# Editing a minibinder against a surface-adhesin protein E-like domain

The starting design was a 72-residue minibinder with four helices, set against a surface-adhesin protein E-like domain-containing protein from a Gemmatimonadaceae bacterium.

Target: MTRSILLVLAGGVAGLASAPADAQPAWPVILRNANVTVALDTAAAKRNADGSYLTVTRWDYASLHALESRRPYMSMTQTALVRCAPVRIKRLNESFYAANGAVVGEGTPPHPRDVQYMTWDRLKTGSDGSRAMSQVCALLTRRERRR

Starting binder: MSFFDDDLEDFDDYEYDEEDEEIAKELYKEAKEKGMSFEDYLIEKFKDLEPKIFNLIYNRQRIILRKLLKKE

Modelled complex:
Amino acid sequence: MTRSILLVLAGGVAGLASAPADAQPAWPVILRNANVTVALDTAAAKRNADGSYLTVTRWDYASLHALESRRPYMSMTQTALVRCAPVRIKRLNESFYAANGAVVGEGTPPHPRDVQYMTWDRLKTGSDGSRAMSQVCALLTRRERRR
Amino acid sequence: MSFFDDDLEDFDDYEYDEEDEEIAKELYKEAKEKGMSFEDYLIEKFKDLEPKIFNLIYNRQRIILRKLLKKE
Repeated sequence: MTRSILLVLAGGVAGLASAPADAQPAWPVILRNANVTVALDTAAAKRNADGSYLTVTRWDYASLHALESRRPYMSMTQTALVRCAPVRIKRLNESFYAANGAVVGEGTPPHPRDVQYMTWDRLKTGSDGSRAMSQVCALLTRRERRR
Repeated sequence: MSFFDDDLEDFDDYEYDEEDEEIAKELYKEAKEKGMSFEDYLIEKFKDLEPKIFNLIYNRQRIILRKLLKKE
């Protein structure tokens, strides 16, 4: 066992609350509905030379989902390239987690040289994917204009 | 059936970008230069990719080529 348990308990971390921890969470929620909550890792977000964005999102589902292997999952992290106006996506990697946080499916992202062979795909109008990526685009393009 | 494929539009129902078209043309040219079918070439070239990524590339590139050959 790491010692983490005892040393962390030294409540002294409260004095370190001076760290800038909470004014803007690193993972703001960008979509919430009856089916899903989606959050964007704004710290990892990066604009590429071609204007697309490297994005990482976390998807927390209200109900159980299953992989093709039938392993159940309740959440997923997705790494994708997103082009905005119009929205297009290349899904680079997805990792899936059970309700207790255990990894139930972990993808391997393609080598960067192979990303060029992936197409820029459309998302169905009105889907959770389309709504989430529209919010990603709104947030990231707004952030750029404030520079 | 992949769970996030439900969010993707059917690729056959819309025009692909010019970049996607150029990539498909390059792959087709490469397959012909090696004397391979397009399908066999894609399998050989991308055999080490994770299955979901491979299936997307394989299916998308075949759709684009089919549309390109119809234009001729």

All structures were computed, and each effect came from comparing predicted interfaces, not from measurement.

In the binder's first helix, Phe4 rested on target Trp59 and Arg91. An acidic stretch followed, with Asp7 and Glu9 pairing backbone to backbone with target Lys124 and Arg122. Further along, binder Ile23, Leu27, Lys45, Phe46 and Ile57 surrounded target Tyr117, while binder Arg60 formed a salt bridge with target Asp121.

Each round edited the binder and compared it with the reference, the best design up to that point.

## Round 1: Met1 to Gly, Leu27 to Met, Arg60 to Glu, Ile64 to Leu

This variant was predicted to bind more weakly. In the last helix, Glu60 hydrogen-bonded to target Thr119 but replaced the salt bridge to target Asp121 with like charges, a plausible cost. Met27 and Leu64 behaved like their predecessors, and Gly1 lost only a glancing contact.

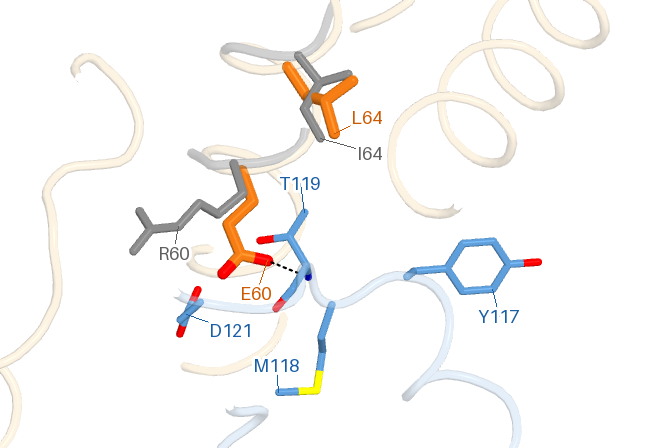
Arg60 to Glu and Ile64 to Leu near target Thr119 and Asp121, with old side chains gray, new ones orange and target residues blue. In every panel, a dashed line is a polar contact in that particular model; the text goes by what most predictions agree on, which may be fewer bonds.

## Round 2: Leu8 to Ile, Glu50 to Gly, Ile53 to Gln, Arg60 to Lys

The modelled interface deteriorated sharply. Lys60 kept the positive charge but not the bridge to target Asp121, and Gly50 let go of target Gly107 and Thr108. These losses may have outweighed Ile8 settling against target Arg91 and Asp121, and Gln53 exchanging packing on target Met118 for a hydrogen bond to the Arg91 backbone.

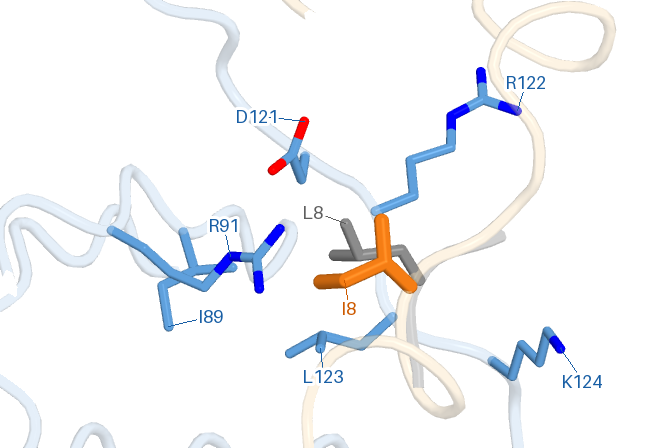
Leu8 to Ile beside target Ile89, Arg91 and Asp121.

## Round 3: Glu50 to Pro

Tighter binding was predicted, and this design became the reference. In the loop before the last helix, Pro50 packed on target Thr108 instead of hydrogen-bonding to its backbone. Proline restricts backbone motion and may have steadied the loop. Far from the edit, binder Ser2 gained contacts with target Glu94 and Phe96, and binder Phe3 with target His65.

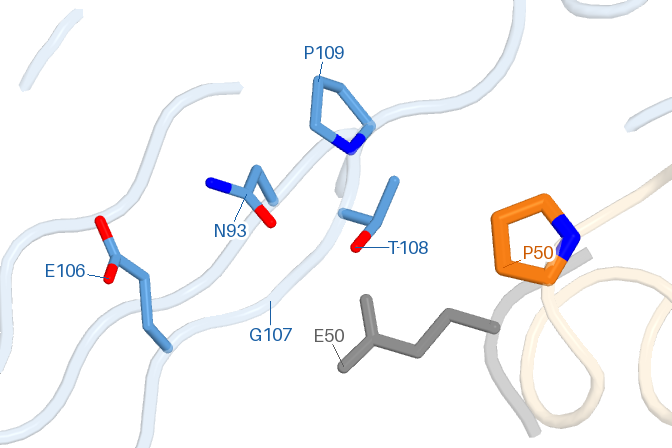
Glu50 to Pro beside target Gly107, Thr108 and Pro109.

## Round 4: Phe3 to Leu, Asp6 to Tyr, Asp20 to Val

Predicted binding became much weaker. Leu3 lost the packing on target His65 and the backbone hydrogen bond to target Tyr73, while Tyr6 only grazed target Lys124, to which Asp6 had been bonded. In the second helix, Val20 gave up target Thr119 and a hydrogen bond to the Trp120 backbone, which a hydrocarbon side chain cannot make.

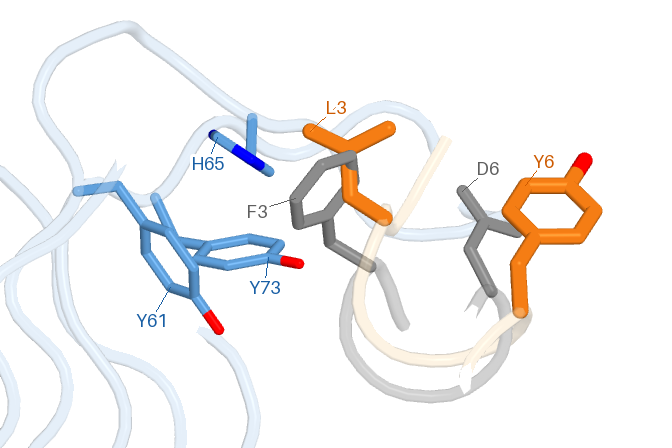
Phe3 to Leu and Asp6 to Tyr, with target Tyr61, His65 and Tyr73.

## Round 5: Phe3 to Glu

The modelled interface deteriorated. Glu3 still lay against target His65, but the backbone bond to target Tyr73 disappeared, as did the packing of binder Ser2 on target Phe96. In this setting, glutamate apparently held the start of the chain less securely.

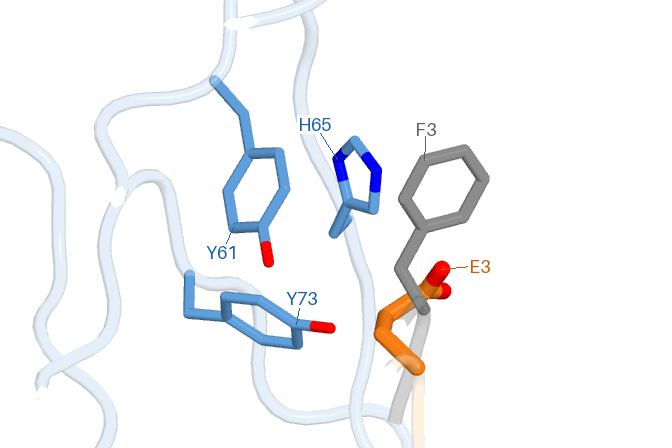
Phe3 to Glu near target Tyr61, His65 and Tyr73.

## Round 6: Leu8 to Met, Phe11 to Leu, Asp20 to Leu

This combination was predicted to bind far more weakly. In the long loop, Met8 lost the packing on target Leu123, and the smaller Leu11 no longer reached target Thr119. Leu20 kept Thr119 but, like valine, could not bond to target Trp120. Binder Phe3 also moved from target His65 to Arg91 and Glu94.

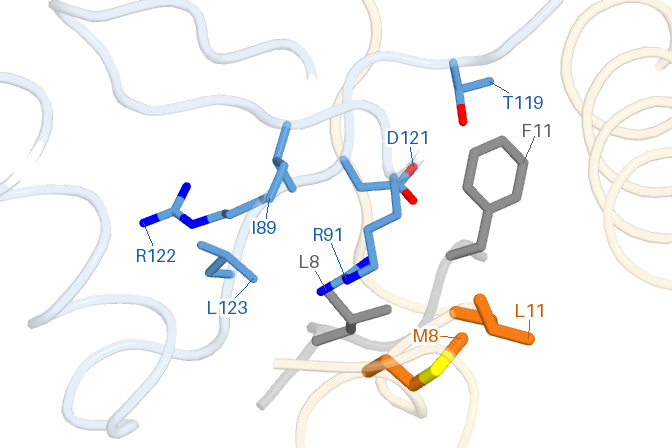
Leu8 to Met and Phe11 to Leu near target Arg91, Thr119 and Leu123.

## Round 7: Glu15 to Phe, Asp17 to Glu, Leu27 to Pro, Ile64 to Thr

The modelled interface deteriorated severely, leaving no reliable placement for the binder. In the reference, Glu15 had bonded through its backbone to target Arg122, Asp17 had paired with target Arg88, and Leu27 had packed on target Tyr117. Proline may have disrupted the second helix, but no edit was tested alone.

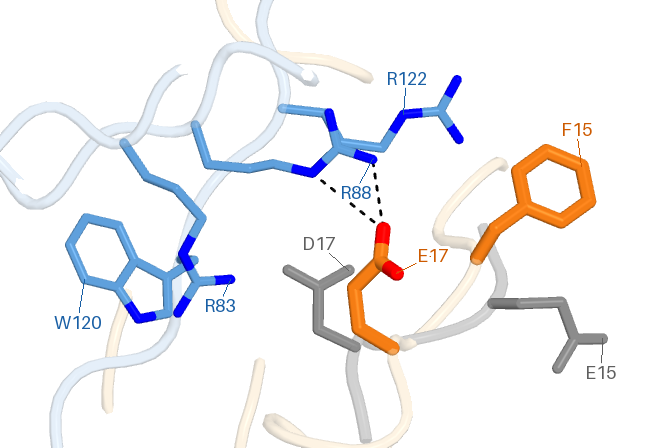
Asp17 to Glu and Glu15 to Phe, with target Arg83, Arg88, Trp120 and Arg122.

## Round 8: Leu8 to Arg, Glu9 to His, Asp17 to Tyr, Lys52 to Ile

Predicted binding was essentially unchanged, and the reference stayed. Arg8 and His9 released the target's Arg122 to Lys124 segment, and Ile52 lost a faint contact with target Glu94. Tyr17 traded a salt bridge for packing on target Arg88 and Trp120, which, with new contacts from the binder's first residues, may have compensated.

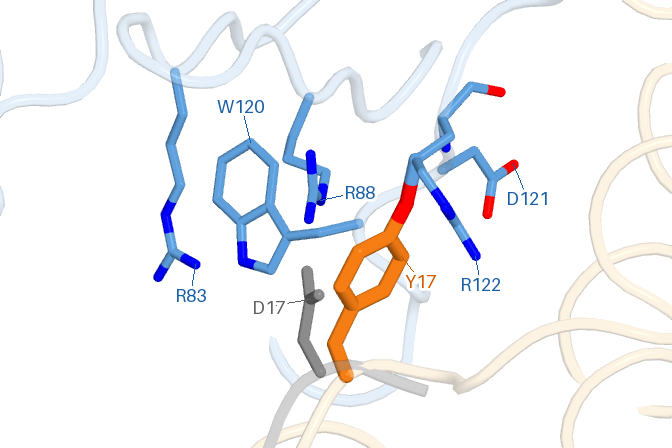
Asp17 to Tyr near target Arg83, Arg88 and Trp120.

## Round 9: Phe3 to Leu, Glu9 to Tyr, Leu56 to Phe

The binder was predicted to hold far more weakly. Leu3 moved from target His65 and Tyr73 to the strand bearing Arg91 and Glu94, and binder Phe4 left target Trp59. Tyr9 touched target Arg122 but lost the backbone pairing. New packing by Phe56 on target Met118 and Asp121 evidently did not make up the difference.

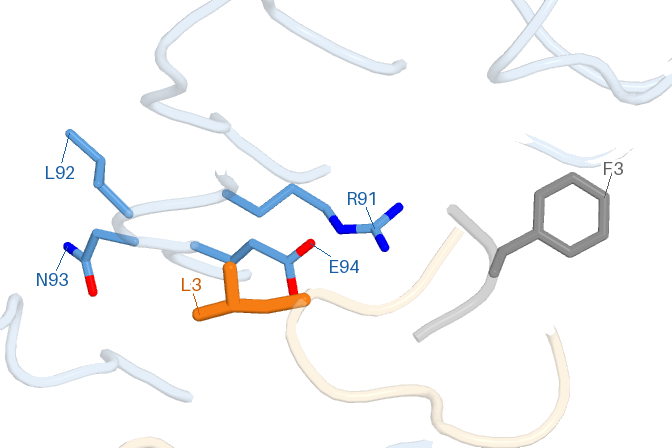
Phe3 to Leu near target Arg91, Asn93 and Glu94, with the old binder laid onto the new pose.

## Round 10: Glu19 to Phe

The modelled interface held level, and the edit was not kept. At the start of the second helix, Phe19 gave up a salt bridge with target Arg83 and merely brushed that residue and Trp120. The bridge therefore seemed to contribute little.

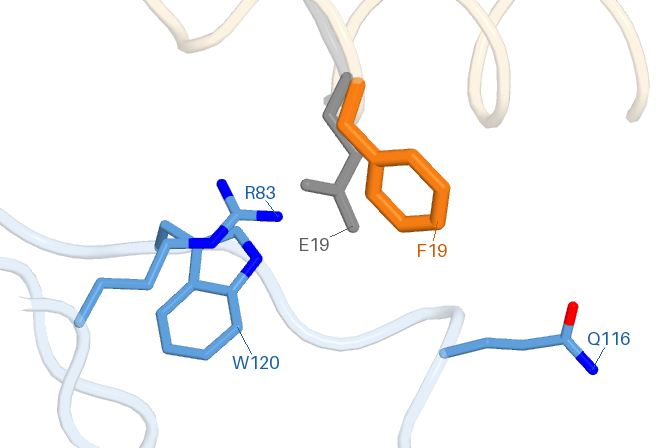
Glu19 to Phe near target Arg83, Gln116 and Trp120.

## Round 11: Asp6 to Glu, Asp7 to Leu, Phe11 to Tyr, Pro50 to Gln

A large loss of binding was predicted, and the binder shifted on the target. Glu6 and Leu7 lost their backbone bonds to target Lys124, and Leu7 left target Ser127 and Gly129 for Arg91. Aspartate's short, polar side chain probably suited the exposed backbone of Gly129 better. Tyr11 lost target Thr119, although Gln50 gained hydrogen bonds to target Asn93 and Thr108.

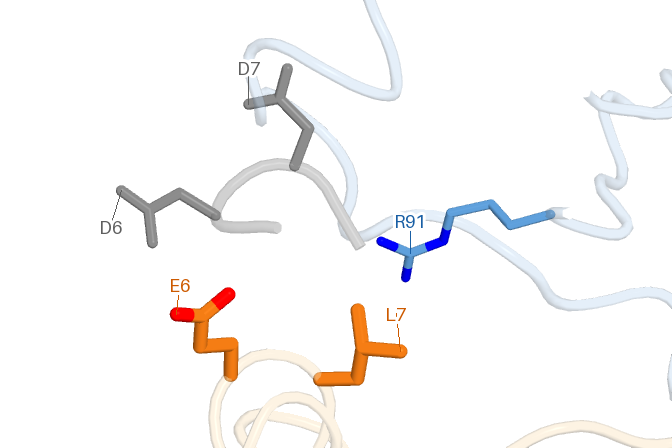
Asp7 to Leu and Asp6 to Glu near target Arg91, with the old binder laid onto the new pose.

## Round 12: Glu9 to Arg, Glu19 to Ala, Asp20 to Ser

The modelled interface deteriorated greatly as the binder changed position. Arg9 lost hold of target Arg122 to Lys124, perhaps repelled by their positive charges. Ala19 dropped the bridge to target Arg83, and Ser20, though polar, did not preserve the bond to target Trp120.

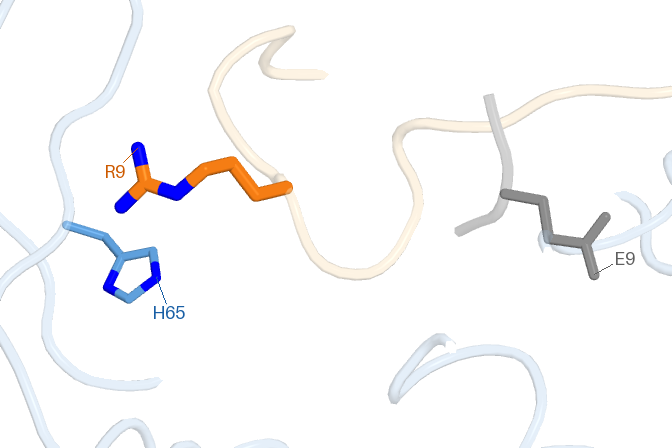
Glu9 to Arg, with target His65 drawn and the old binder laid onto the new pose.

## Round 13: Asp5 to Glu, Leu8 to Phe, Phe11 to Tyr

Weaker binding was predicted. Glu5 lost the salt bridge to target Arg91, Phe8 the packing on target Leu123, and Tyr11 that on target Thr119. Each edit kept its chemical class but added size, suggesting that fit mattered as well as charge or hydrophobicity.

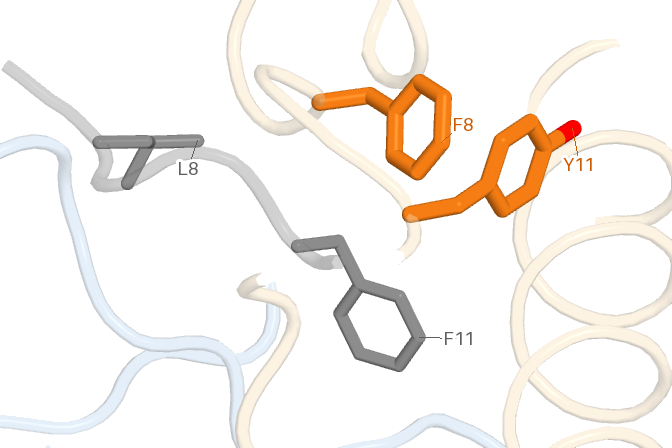
Leu8 to Phe and Phe11 to Tyr, with the old binder laid onto the new pose and no target residue close enough to draw.

## Round 14: Leu8 to Phe, Glu9 to Tyr, Arg60 to Leu

This design was predicted to bind much more weakly, and its position was too uncertain for contacts to be read. The replaced residues had held target Arg122 to Lys124, Thr119 and Asp121. Leucine could supply neither Arg60's hydrogen bond nor its salt bridge, one possible contribution.

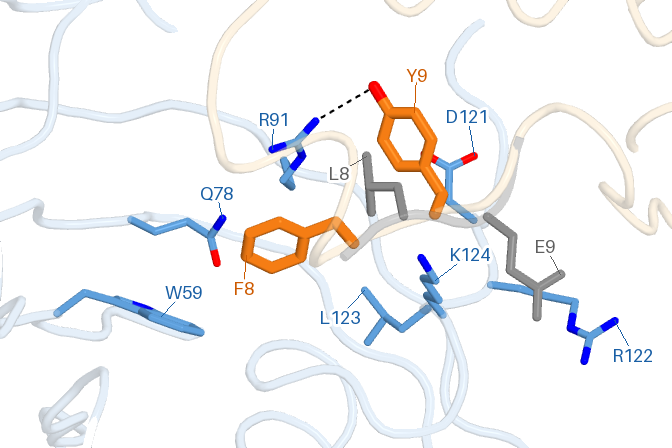
Leu8 to Phe and Glu9 to Tyr, with target Arg91, Arg122, Leu123 and Lys124.

## Round 15: Phe3 to Tyr, Phe4 to Trp, Asp5 to Trp, Phe46 to Tyr

The modelled interface deteriorated drastically, again without a dependable pose. Phe4 had filled a pocket lined by target Trp59, Met76, Gln78, Ile89, Arg91 and Leu123, where tryptophan may have been too bulky. Trp5 also removed the charge that had paired with target Arg91, while the tyrosines replaced rings resting on target His65 and Tyr117.

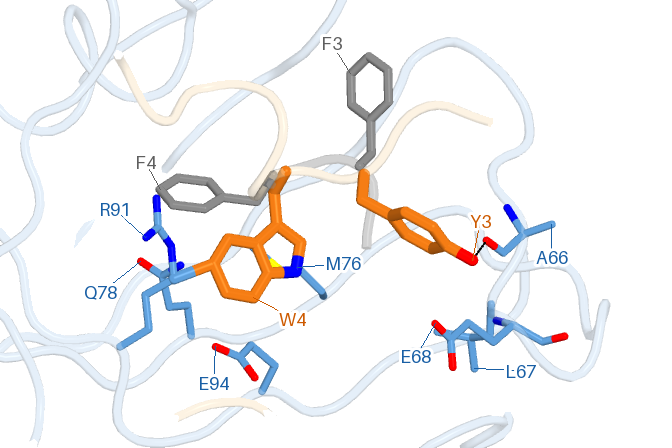
Phe4 to Trp and Phe3 to Tyr, with target Leu67, Met76, Gln78 and Arg91.

## Round 16: Phe3 to Glu, Asp6 to Lys, Lys52 to Arg, Ile53 to Gln

The modelled interface improved, making this the new reference. Glu3 packed on target Tyr61 and His65, hydrogen-bonded to His65 and retained the backbone bond to target Tyr73. Lys6 kept its backbone bond to target Lys124. In the last helix, Arg52 formed a salt bridge with target Glu94 despite nearing Arg91, and Gln53 exchanged target Met118 for a bond to the Thr108 backbone. Glu3 alone had been unfavorable, so the gain presumably depended on its companions.

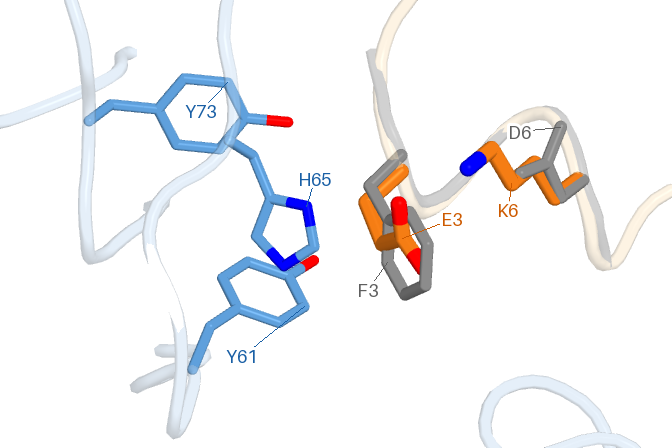
Phe3 to Glu and Asp6 to Lys, with target Tyr61, His65 and Tyr73.

## Round 17: Glu3 to Phe, Leu8 to Met, Phe46 to Ile

Binding was predicted to weaken markedly. Phe3 kept its packing but could not hydrogen-bond to target His65, and binder Asp17 and Gln53 lost their links to target Arg88 and Thr108. Yet Met8 spread onto target Ile89, Arg91 and Leu123, and Ile46 still touched target Tyr117, so the contacts did not fully explain so large a drop.

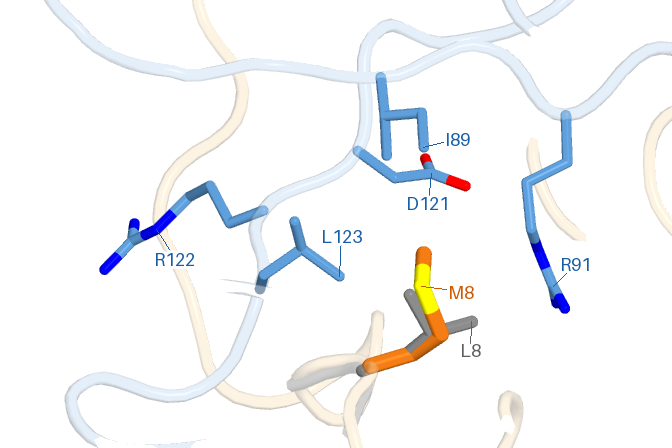
Leu8 to Met near target Ile89, Arg91, Asp121 and Leu123.

## Round 18: Leu8 to Ile, Tyr14 to Gln, Asp17 to Glu

This variant was predicted to bind more tightly and became the reference. Ile8 packed on target Asp121 as leucine had, while Gln14 stayed against target Arg122 and added a hydrogen bond to Asp121. Glu17 kept the salt bridges to target Arg83 and Arg88 and, perhaps through its extra length, also packed on Arg88 and Trp120. The credit could not be divided among these loop edits.

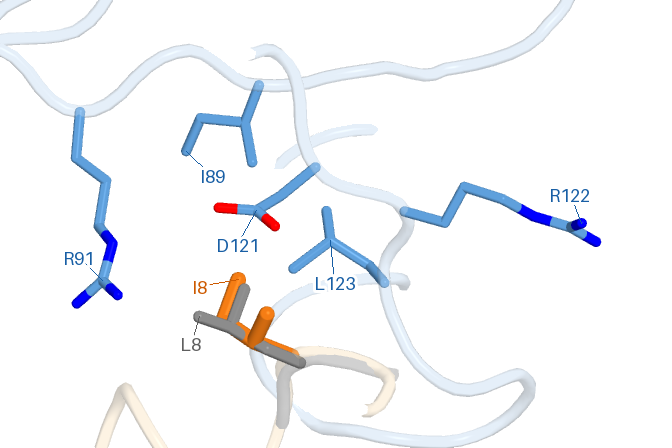
Leu8 to Ile near target Arg91, Asp121 and Leu123.

## The final design

The best design carried the edits of rounds 3, 16 and 18. It was predicted to bind far more tightly than the start, with a confidently modelled interface.

Final binder: MSEFDKDIEDFDDQEYEEEDEEIAKELYKEAKEKGMSFEDYLIEKFKDLPPRQFNLIYNRQRIILRKLLKKE

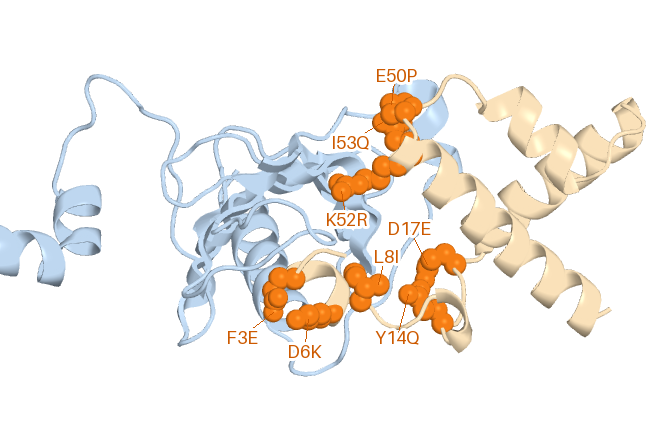
The whole final complex, with the target pale blue, the binder pale orange and side chains that differ from the start as orange spheres.

## What the target wants from a binder

The predictions favored a binder that filled the pocket at target Trp59 with Phe4, followed the backbone of target Arg122 to Lys124 with Asp7 and Glu9, and enclosed target Tyr117 with mostly hydrophobic side chains such as Ile23, Leu27, Phe46 and Ile57. Binder Phe11 and Asp20 lay against target Thr119, the latter also bonding to Trp120.

Charge was best matched locally, with binder Asp5 facing target Arg91, Glu17 facing target Arg83 and Arg88, and Arg60 facing target Asp121. Pro50 was the only edit favored on its own. The hydrogen-bonding Glu3, Gln14 and Gln53 were favored in combination with other edits, whereas binder position 19 tolerated losing its charge.

The predictions argued against larger aromatics at binder positions 4, 8 and 11, proline within the second helix, and replacing Asp7, Asp20 or Arg60. These cautions all came from grouped edits, so none could be pinned on a single residue.